The target is a SiaC family regulatory phosphoprotein domain-containing protein from Pseudomonas: MDNFYIEATATSPEVDFRFDQHLLSMKGESYPENAAAFYAPIVQQLRAFLDAKEGATITANIALAYFNSSSTKMLFSIFDALDQSAEAGNRIEVNWYYEEEDETIFEFGEELKADFTSIIFNDHPVTT

The starting design is a 63-residue helical minibinder: MPFDLTAEEARARIREILDAGDLSEEALRLIRRLALYYGEDDDAFWDEGWDILREMRRRRAAQ

Predicted starting complex, target first:
């Protein structure tokens, strides 16, 4: 399947799914006007890729400086897909980047870690 | 169908779990699945379920 790319906007993150390298990336800020519409193709592409893999190692780099409530629901859907893939026998490594002083981003990462226990979840505090 | 409940019944089920003080992994998993399923096209349902999940995780971490 072809690699999947969405250019960042002021309200939506860059999405860079390099399926040929098993390298997934999301970066920027997420408060799209319609979160369901923005994320639907992303979740669809992600699930199609993951469903075709068995015994693979996949790395996801997530660097979201801000996300609104409707985006959190869609992030849970993304992580649910990753977690199901890990349960099915893939090695899913997630790198969660957050500003060290941003308690909200850190705490959301802790909630993801608590809910999605089959993925390998790595915290990456950063300073700016 | 993953669930045989109306949205109102799902809301009641979540309240029952919270009121019972059930902080088990099974309870957290059920509330998450309900929140995702019934909140897919209902942001208010999602927000309420997510707030409950945050509170339950906080209580579990304090044990």
């Amino acid at each position: 399947m072809d690699n999947f790319y969405i250019e960042a906007t002021a309200t939506s993150p860059e999405v860079d799914f390099r399926f040929d390298q098993h390298l997934l990336s999301m970066k920027g800020e997420s408060y799209p006007e319609n979160a369901a519409a923005f994320y639907a193709p992303i979740v669809q592409q992600l699930r199609a890729f993951l469903d075709a893999k068995e015994g693979a190692t996949i790395t996801a780099n997530i660097a979201l400086a801000y996300f609104n409530s409707s985006s959190t629901k869609m992030l849970f859907s993304i992580f649910d897909a990753l977690d199901q893939s890990a349960e099915a026998g893939n090695r899913i490594e997630v790198n969660w980047y957050y500003e060290e002083e941003d308690e909200t981003i850190f705490e959301f990462g802790e909630e993801l870690k608590a809910d999605f226990t089959s993925i390998i979840f790595n915290d990456h505090p950063v300073t700016t | 169908m993953p669930f045989d409940l109306t949205a109102e019944e799902a809301r009641a089920r979540i309240r029952e779990i919270l009121d019972a003080g059930d902080l088990s992994e099974e309870a957290l998993r059920l509330i998450r699945r309900l929140a995702l399923y019934y909140g897919e096209d209902d942001d208010a349902f999602w927000d309420e379920g997510w707030d409950i999940l945050r509170e339950m995780r906080r209580r579990r971490a304090a044990q």

The site is largely helical, with the target's Phe76, Phe108 and Phe116 set among its charged Lys73, Asp80, Glu111 and Asp115. The binder meets it with helices 2 and 3. All structures here are computed, and each change in binding reflects how a structure prediction model rates the variant's interface, with nothing measured. Each step mutates the best design so far, called the reference.

The first step combines R32I, L36F and R54F. The binder's Arg32 and Arg54 form salt bridges with target Asp80 and Glu111, respectively, while its Leu36 grazes the surface around target Phe76. Predicted affinity is lower, and the variant cannot be placed reliably. Removing two charge pairs is a plausible cause.

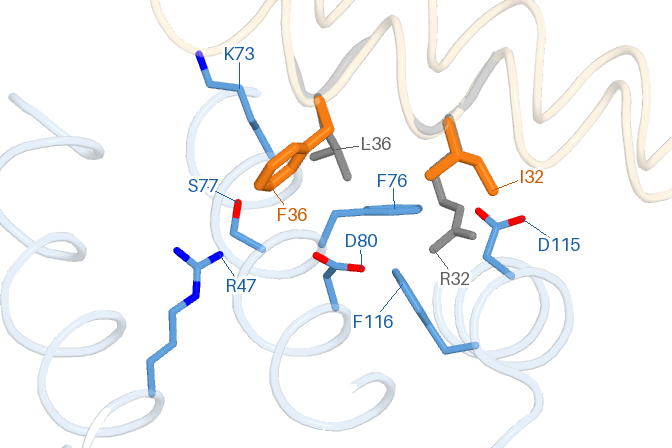
R32I and L36F on the reference pose near target Phe76 and Asp80, with old side chains gray, new ones orange and target residues blue. Dashes in these pictures mark polar contacts in a single prediction; the text counts only contacts that most of the models share.

Next, L36R and E40R change the same leucine and a glutamate whose backbone hydrogen-bonds to target Lys73. The pair is predicted to be deleterious. No dependable pose emerges, but added positive charge may be unwelcome beside that lysine.

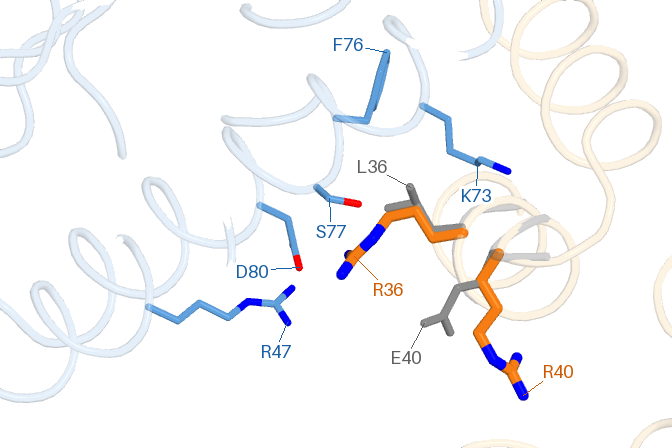
L36R and E40R on the reference pose near target Arg47, Lys73 and Phe76.

Step three pairs E8D, away from the interface, with W50Y, where the tryptophan rests against target Phe76, Phe108 and Glu111. Predicted affinity is higher, and both mutations are kept. The tyrosine lies against target Thr72 and Phe76 and hydrogen-bonds to Glu111, while binder Arg33 gains a salt bridge to target Asp80. A ring with a polar tip probably suits this boundary between nonpolar and acidic surface, although W50Y is not tested alone.

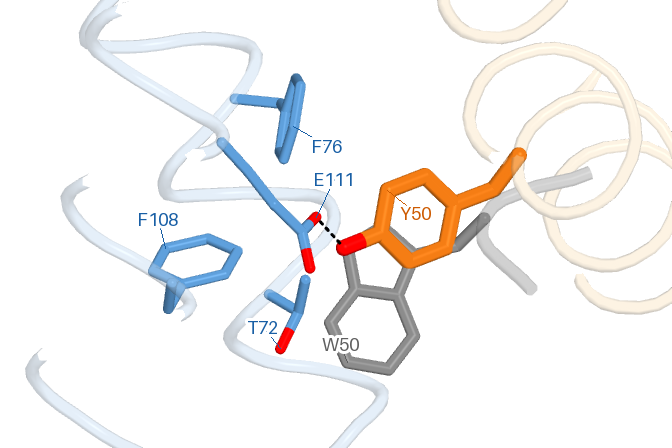
W50Y with target Thr72, Phe76, Phe108 and Glu111.

D42Q, D43W, W46S and R57A follow. The binder's Asp42 brushes target Lys73, its Asp43 pairs with that lysine, its Trp46 covers target Lys73 and Phe76, and its Arg57 pairs with target Asp115. Predicted affinity is far lower, with no trustworthy placement. Losing a large aromatic contact along with two salt bridges probably costs too much.

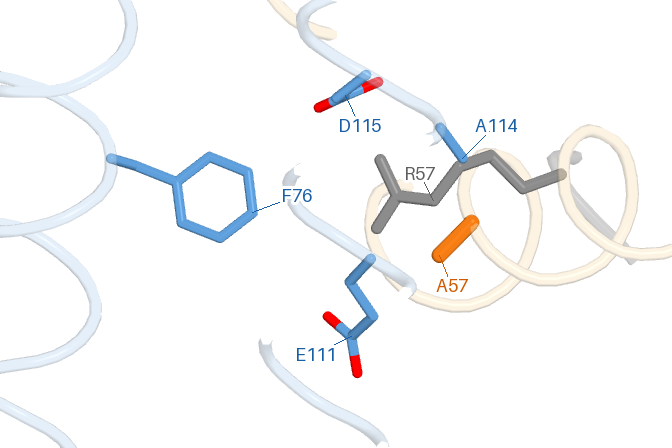
R57A on the reference pose near target Ala114 and Asp115.

Step five introduces L36V, G39D, E40Q and R57F. Binder Leu36 now sits against target Phe76, Ser77 and Asp80. The backbones of binder Gly39 and Glu40 hold target Lys73, and binder Arg57 pairs with target Asp115. The set is predicted to be strongly deleterious and leaves the pose uncertain. Valine may be too short, and replacing glycine may disturb the backbone that receives the lysine.

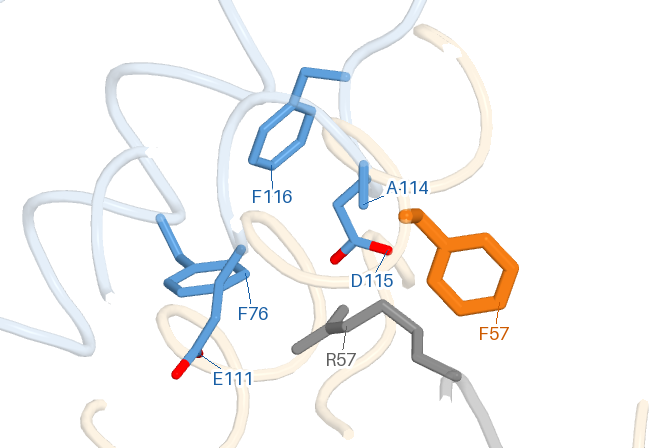
R57F on the reference pose near target Glu111, Ala114 and Asp115.

L36M, Y50H, L53V and R57I alter two residues lying on target Phe76, a leucine skimming target Asp115 and the arginine paired with that aspartate. Predicted affinity is much lower. Without a reliable complex, the loss cannot be traced to any one mutation.

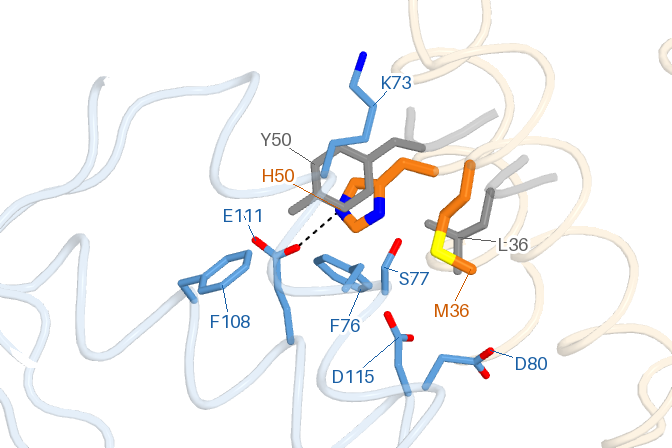
L36M and Y50H with target Phe76, Asp80 and Glu111.

In step seven, L36Y, R54F and R57Q replace the leucine on target Phe76 and the arginines paired with target Glu111 and Asp115. The combination is predicted to be highly deleterious, and no credible pose results. Tyrosine may crowd the leucine's space while the acidic patch loses its partners.

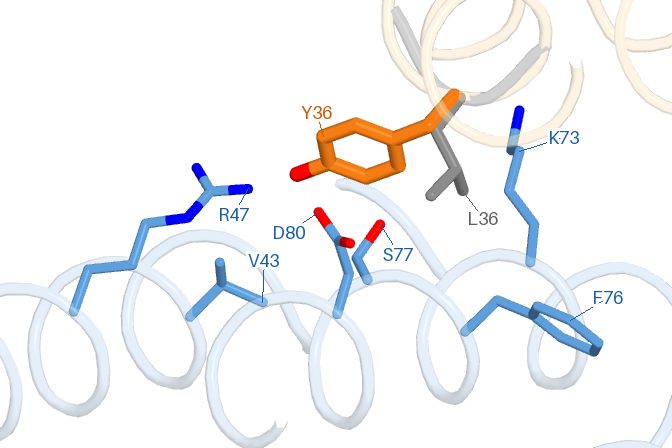
L36Y on the reference pose near target Phe76, Ser77 and Asp80.

L28R, R29K and Y37H change three helix 2 residues with no lasting target contact. They are predicted to be beneficial and enter the reference. Binder Lys29 forms a salt bridge with target Glu87, the new arginine just reaches target Ala114 and Asp115, and binder Glu25 gains a hydrogen bond to target Thr117. The histidine makes no steady contact. The benefit plausibly comes from extending the interface along its polar rim.

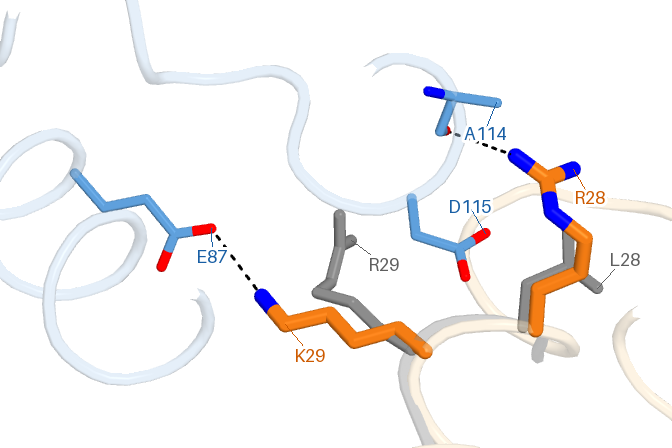
R29K and L28R with target Glu87, Ala114 and Asp115.

Step nine makes R32V and D51E. The arginine touches target Phe76 and Phe116, pairs with Asp80 and hydrogen-bonds to the Asp115 backbone, whereas binder Asp51 has no steady partner. Predicted affinity is higher, so both mutations stay. The valine nestles against target Phe116, and binder Arg28 and Arg33 gain salt bridges to target Asp115 and Glu87, respectively. A small hydrophobic residue may suffice here once its neighbours serve the surrounding acids.

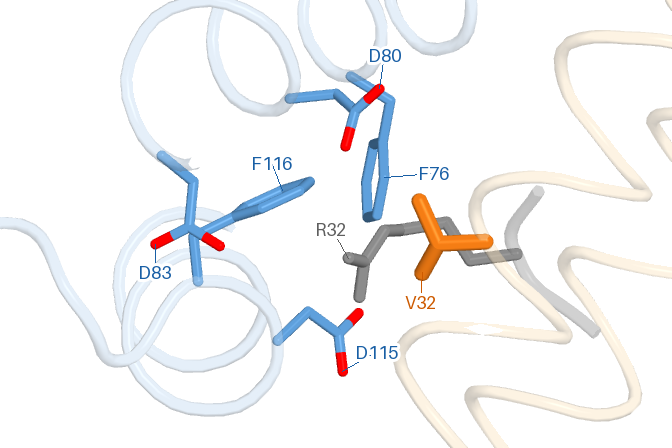
R32V with target Phe76, Asp80, Asp115 and Phe116.

L36M and Y50H then return as a pair, replacing two residues that cover target Phe76. Predicted affinity is far lower. Methionine keeps target Phe76 and Asp80 but loses Ser77. Histidine still hydrogen-bonds to target Glu111 but trades Thr72 and Phe76 for Phe108, and salt bridges are lost elsewhere. The hydrogen bond alone seems unable to make up for the altered packing.

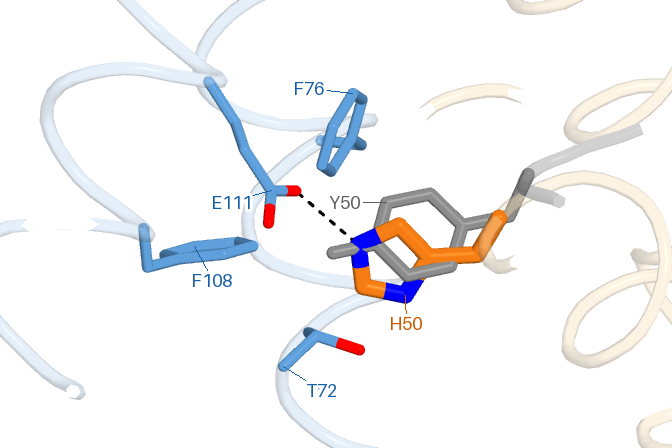
Y50H with target Thr72, Phe76, Phe108 and Glu111.

Step eleven tries D19A in helix 1 and R59I in helix 3, both without steady target contact. The pair is predicted to be beneficial and is carried forward. Neither new residue engages the target. Binder Arg54 gains packing against target Glu111, while binder Arg57 loses its salt bridges, so the contacts do not explain the gain.

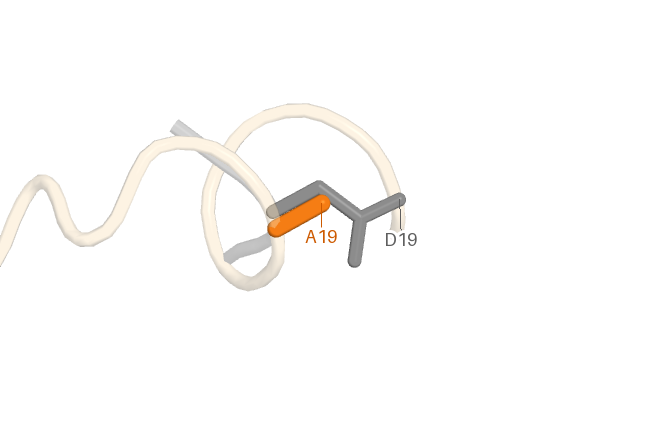
D19A, with no target residue close enough to draw.

E25M and Y50R replace the glutamate bonded to target Thr117 and the tyrosine on target Thr72, Phe76 and Glu111. Together they are predicted to be strongly deleterious. The binder shifts, and the methionine finds no partner. The arginine pairs with target Glu111 but lacks the ring's packing, and binder Val32 leaves target Phe116. A charge pair appears a poor substitute for that aromatic contact.

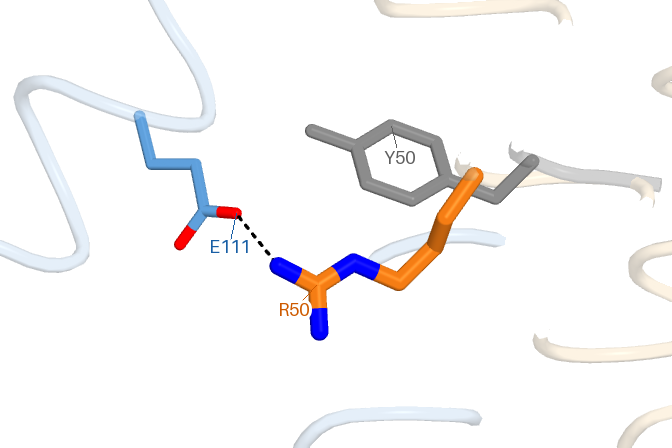
Y50R with target Glu111, the old binder laid onto the new pose.

Step thirteen brings E25N and R57Y, at residues touching target Thr117 and Glu111, respectively. The result is predicted to be neutral, and the reference stands. Asparagine touches the threonine without a hydrogen bond, and the new tyrosine spreads over target Glu110, Glu111 and Ala114. Binder Tyr50 loses its packing against target Glu111, so gains and losses may cancel.

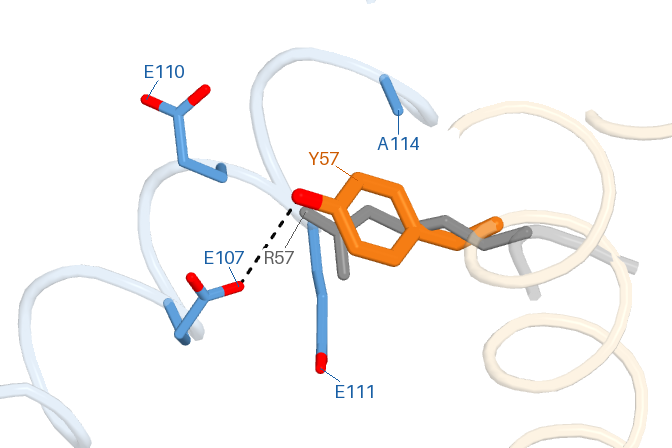
R57Y with target Glu110, Glu111 and Ala114.

E25S, R28Q, L53A and R57K come next. In that order, the old residues hydrogen-bond to target Thr117, pair with Asp115, graze Phe76 and Asp115, and lean on Glu111. Predicted affinity is lower. Serine loses contact, and glutamine reduces the salt bridge to a hydrogen bond, although the lysine now pairs with target Asp115. Losing the charge of binder Arg28 or the bulk of Leu53 may be responsible.

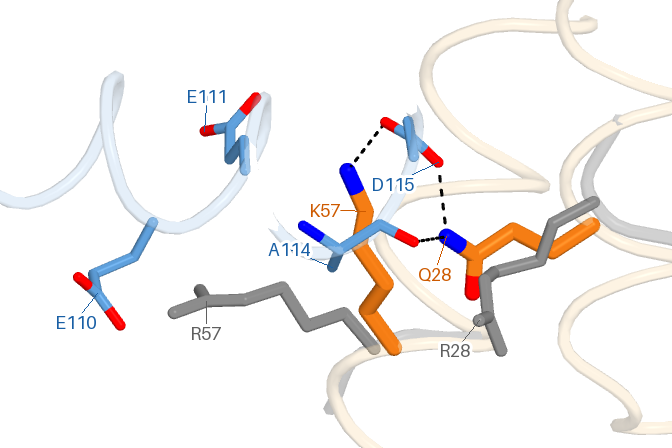
R57K and R28Q with target Glu111, Ala114 and Asp115.

Step fifteen combines L23A, E25D, I31V and M56L. Of the old residues, only the glutamate steadily touches the target, at Thr117. Predicted affinity is higher, and all four are adopted. The aspartate only brushes that threonine, but binder Arg33 gains a salt bridge to target Asp83 and binder Arg57 regains one to target Glu111. The effect may be indirect, through a small resettling of the helices.

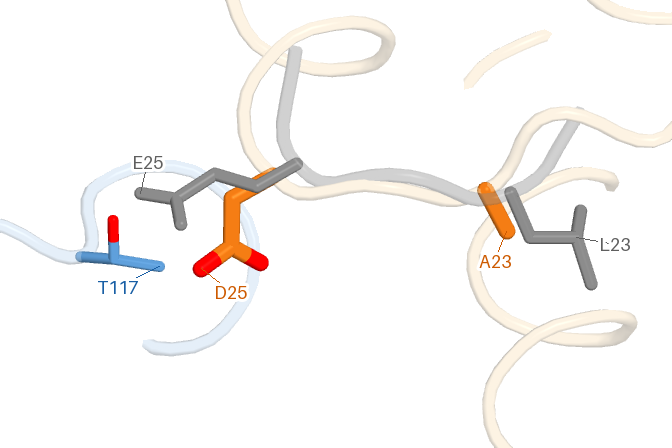
E25D and L23A with target Thr117.

K29N and L53F replace the lysine paired with target Asp83 and Glu87 and the leucine skirting target Phe76 and Asp115. Predicted affinity is far lower, with no dependable pose. Lost charge pairing, crowding by the larger ring, or both could account for it.

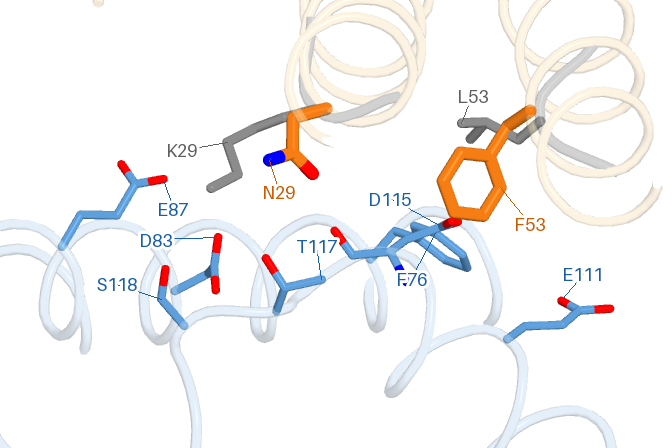
K29N and L53F on the reference pose near target Phe76, Asp83, Glu87 and Asp115.

The best design is that of step fifteen, with a confidently modelled interface and far higher predicted affinity than the start: MPFDLTADEARARIREILAAGDASDEARKLVVRLALHYGEDDDAFWDEGYEILRELRRIRAAQ

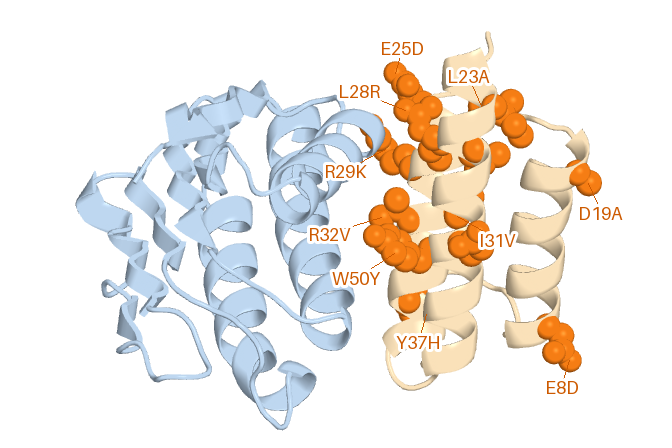
The final complex, with the target pale blue, the binder pale orange and side chains that differ from the start as orange spheres.

The predictions favor a closely fitted nonpolar centre over target Phe76, built from binder Val32, Leu36, Trp46 and Tyr50, with the tyrosine also hydrogen-bonding to target Glu111. Around it they favor long, positive side chains: binder Lys29 and Arg33 facing target Asp80, Asp83 and Glu87, and binder Arg28, Arg54 and Arg57 facing target Glu111 and Asp115, though position 57 appears to tolerate tyrosine. Target Lys73 calls for the opposite chemistry, supplied by binder Asp43 and the Gly39 backbone.

Because the mutations always come in groups, individual preferences remain inferences. Within that limit, the predictions argue against replacing binder Leu36, putting histidine or arginine at position 50, adding positive charge near target Lys73, or stripping several salt bridges from the rim at once.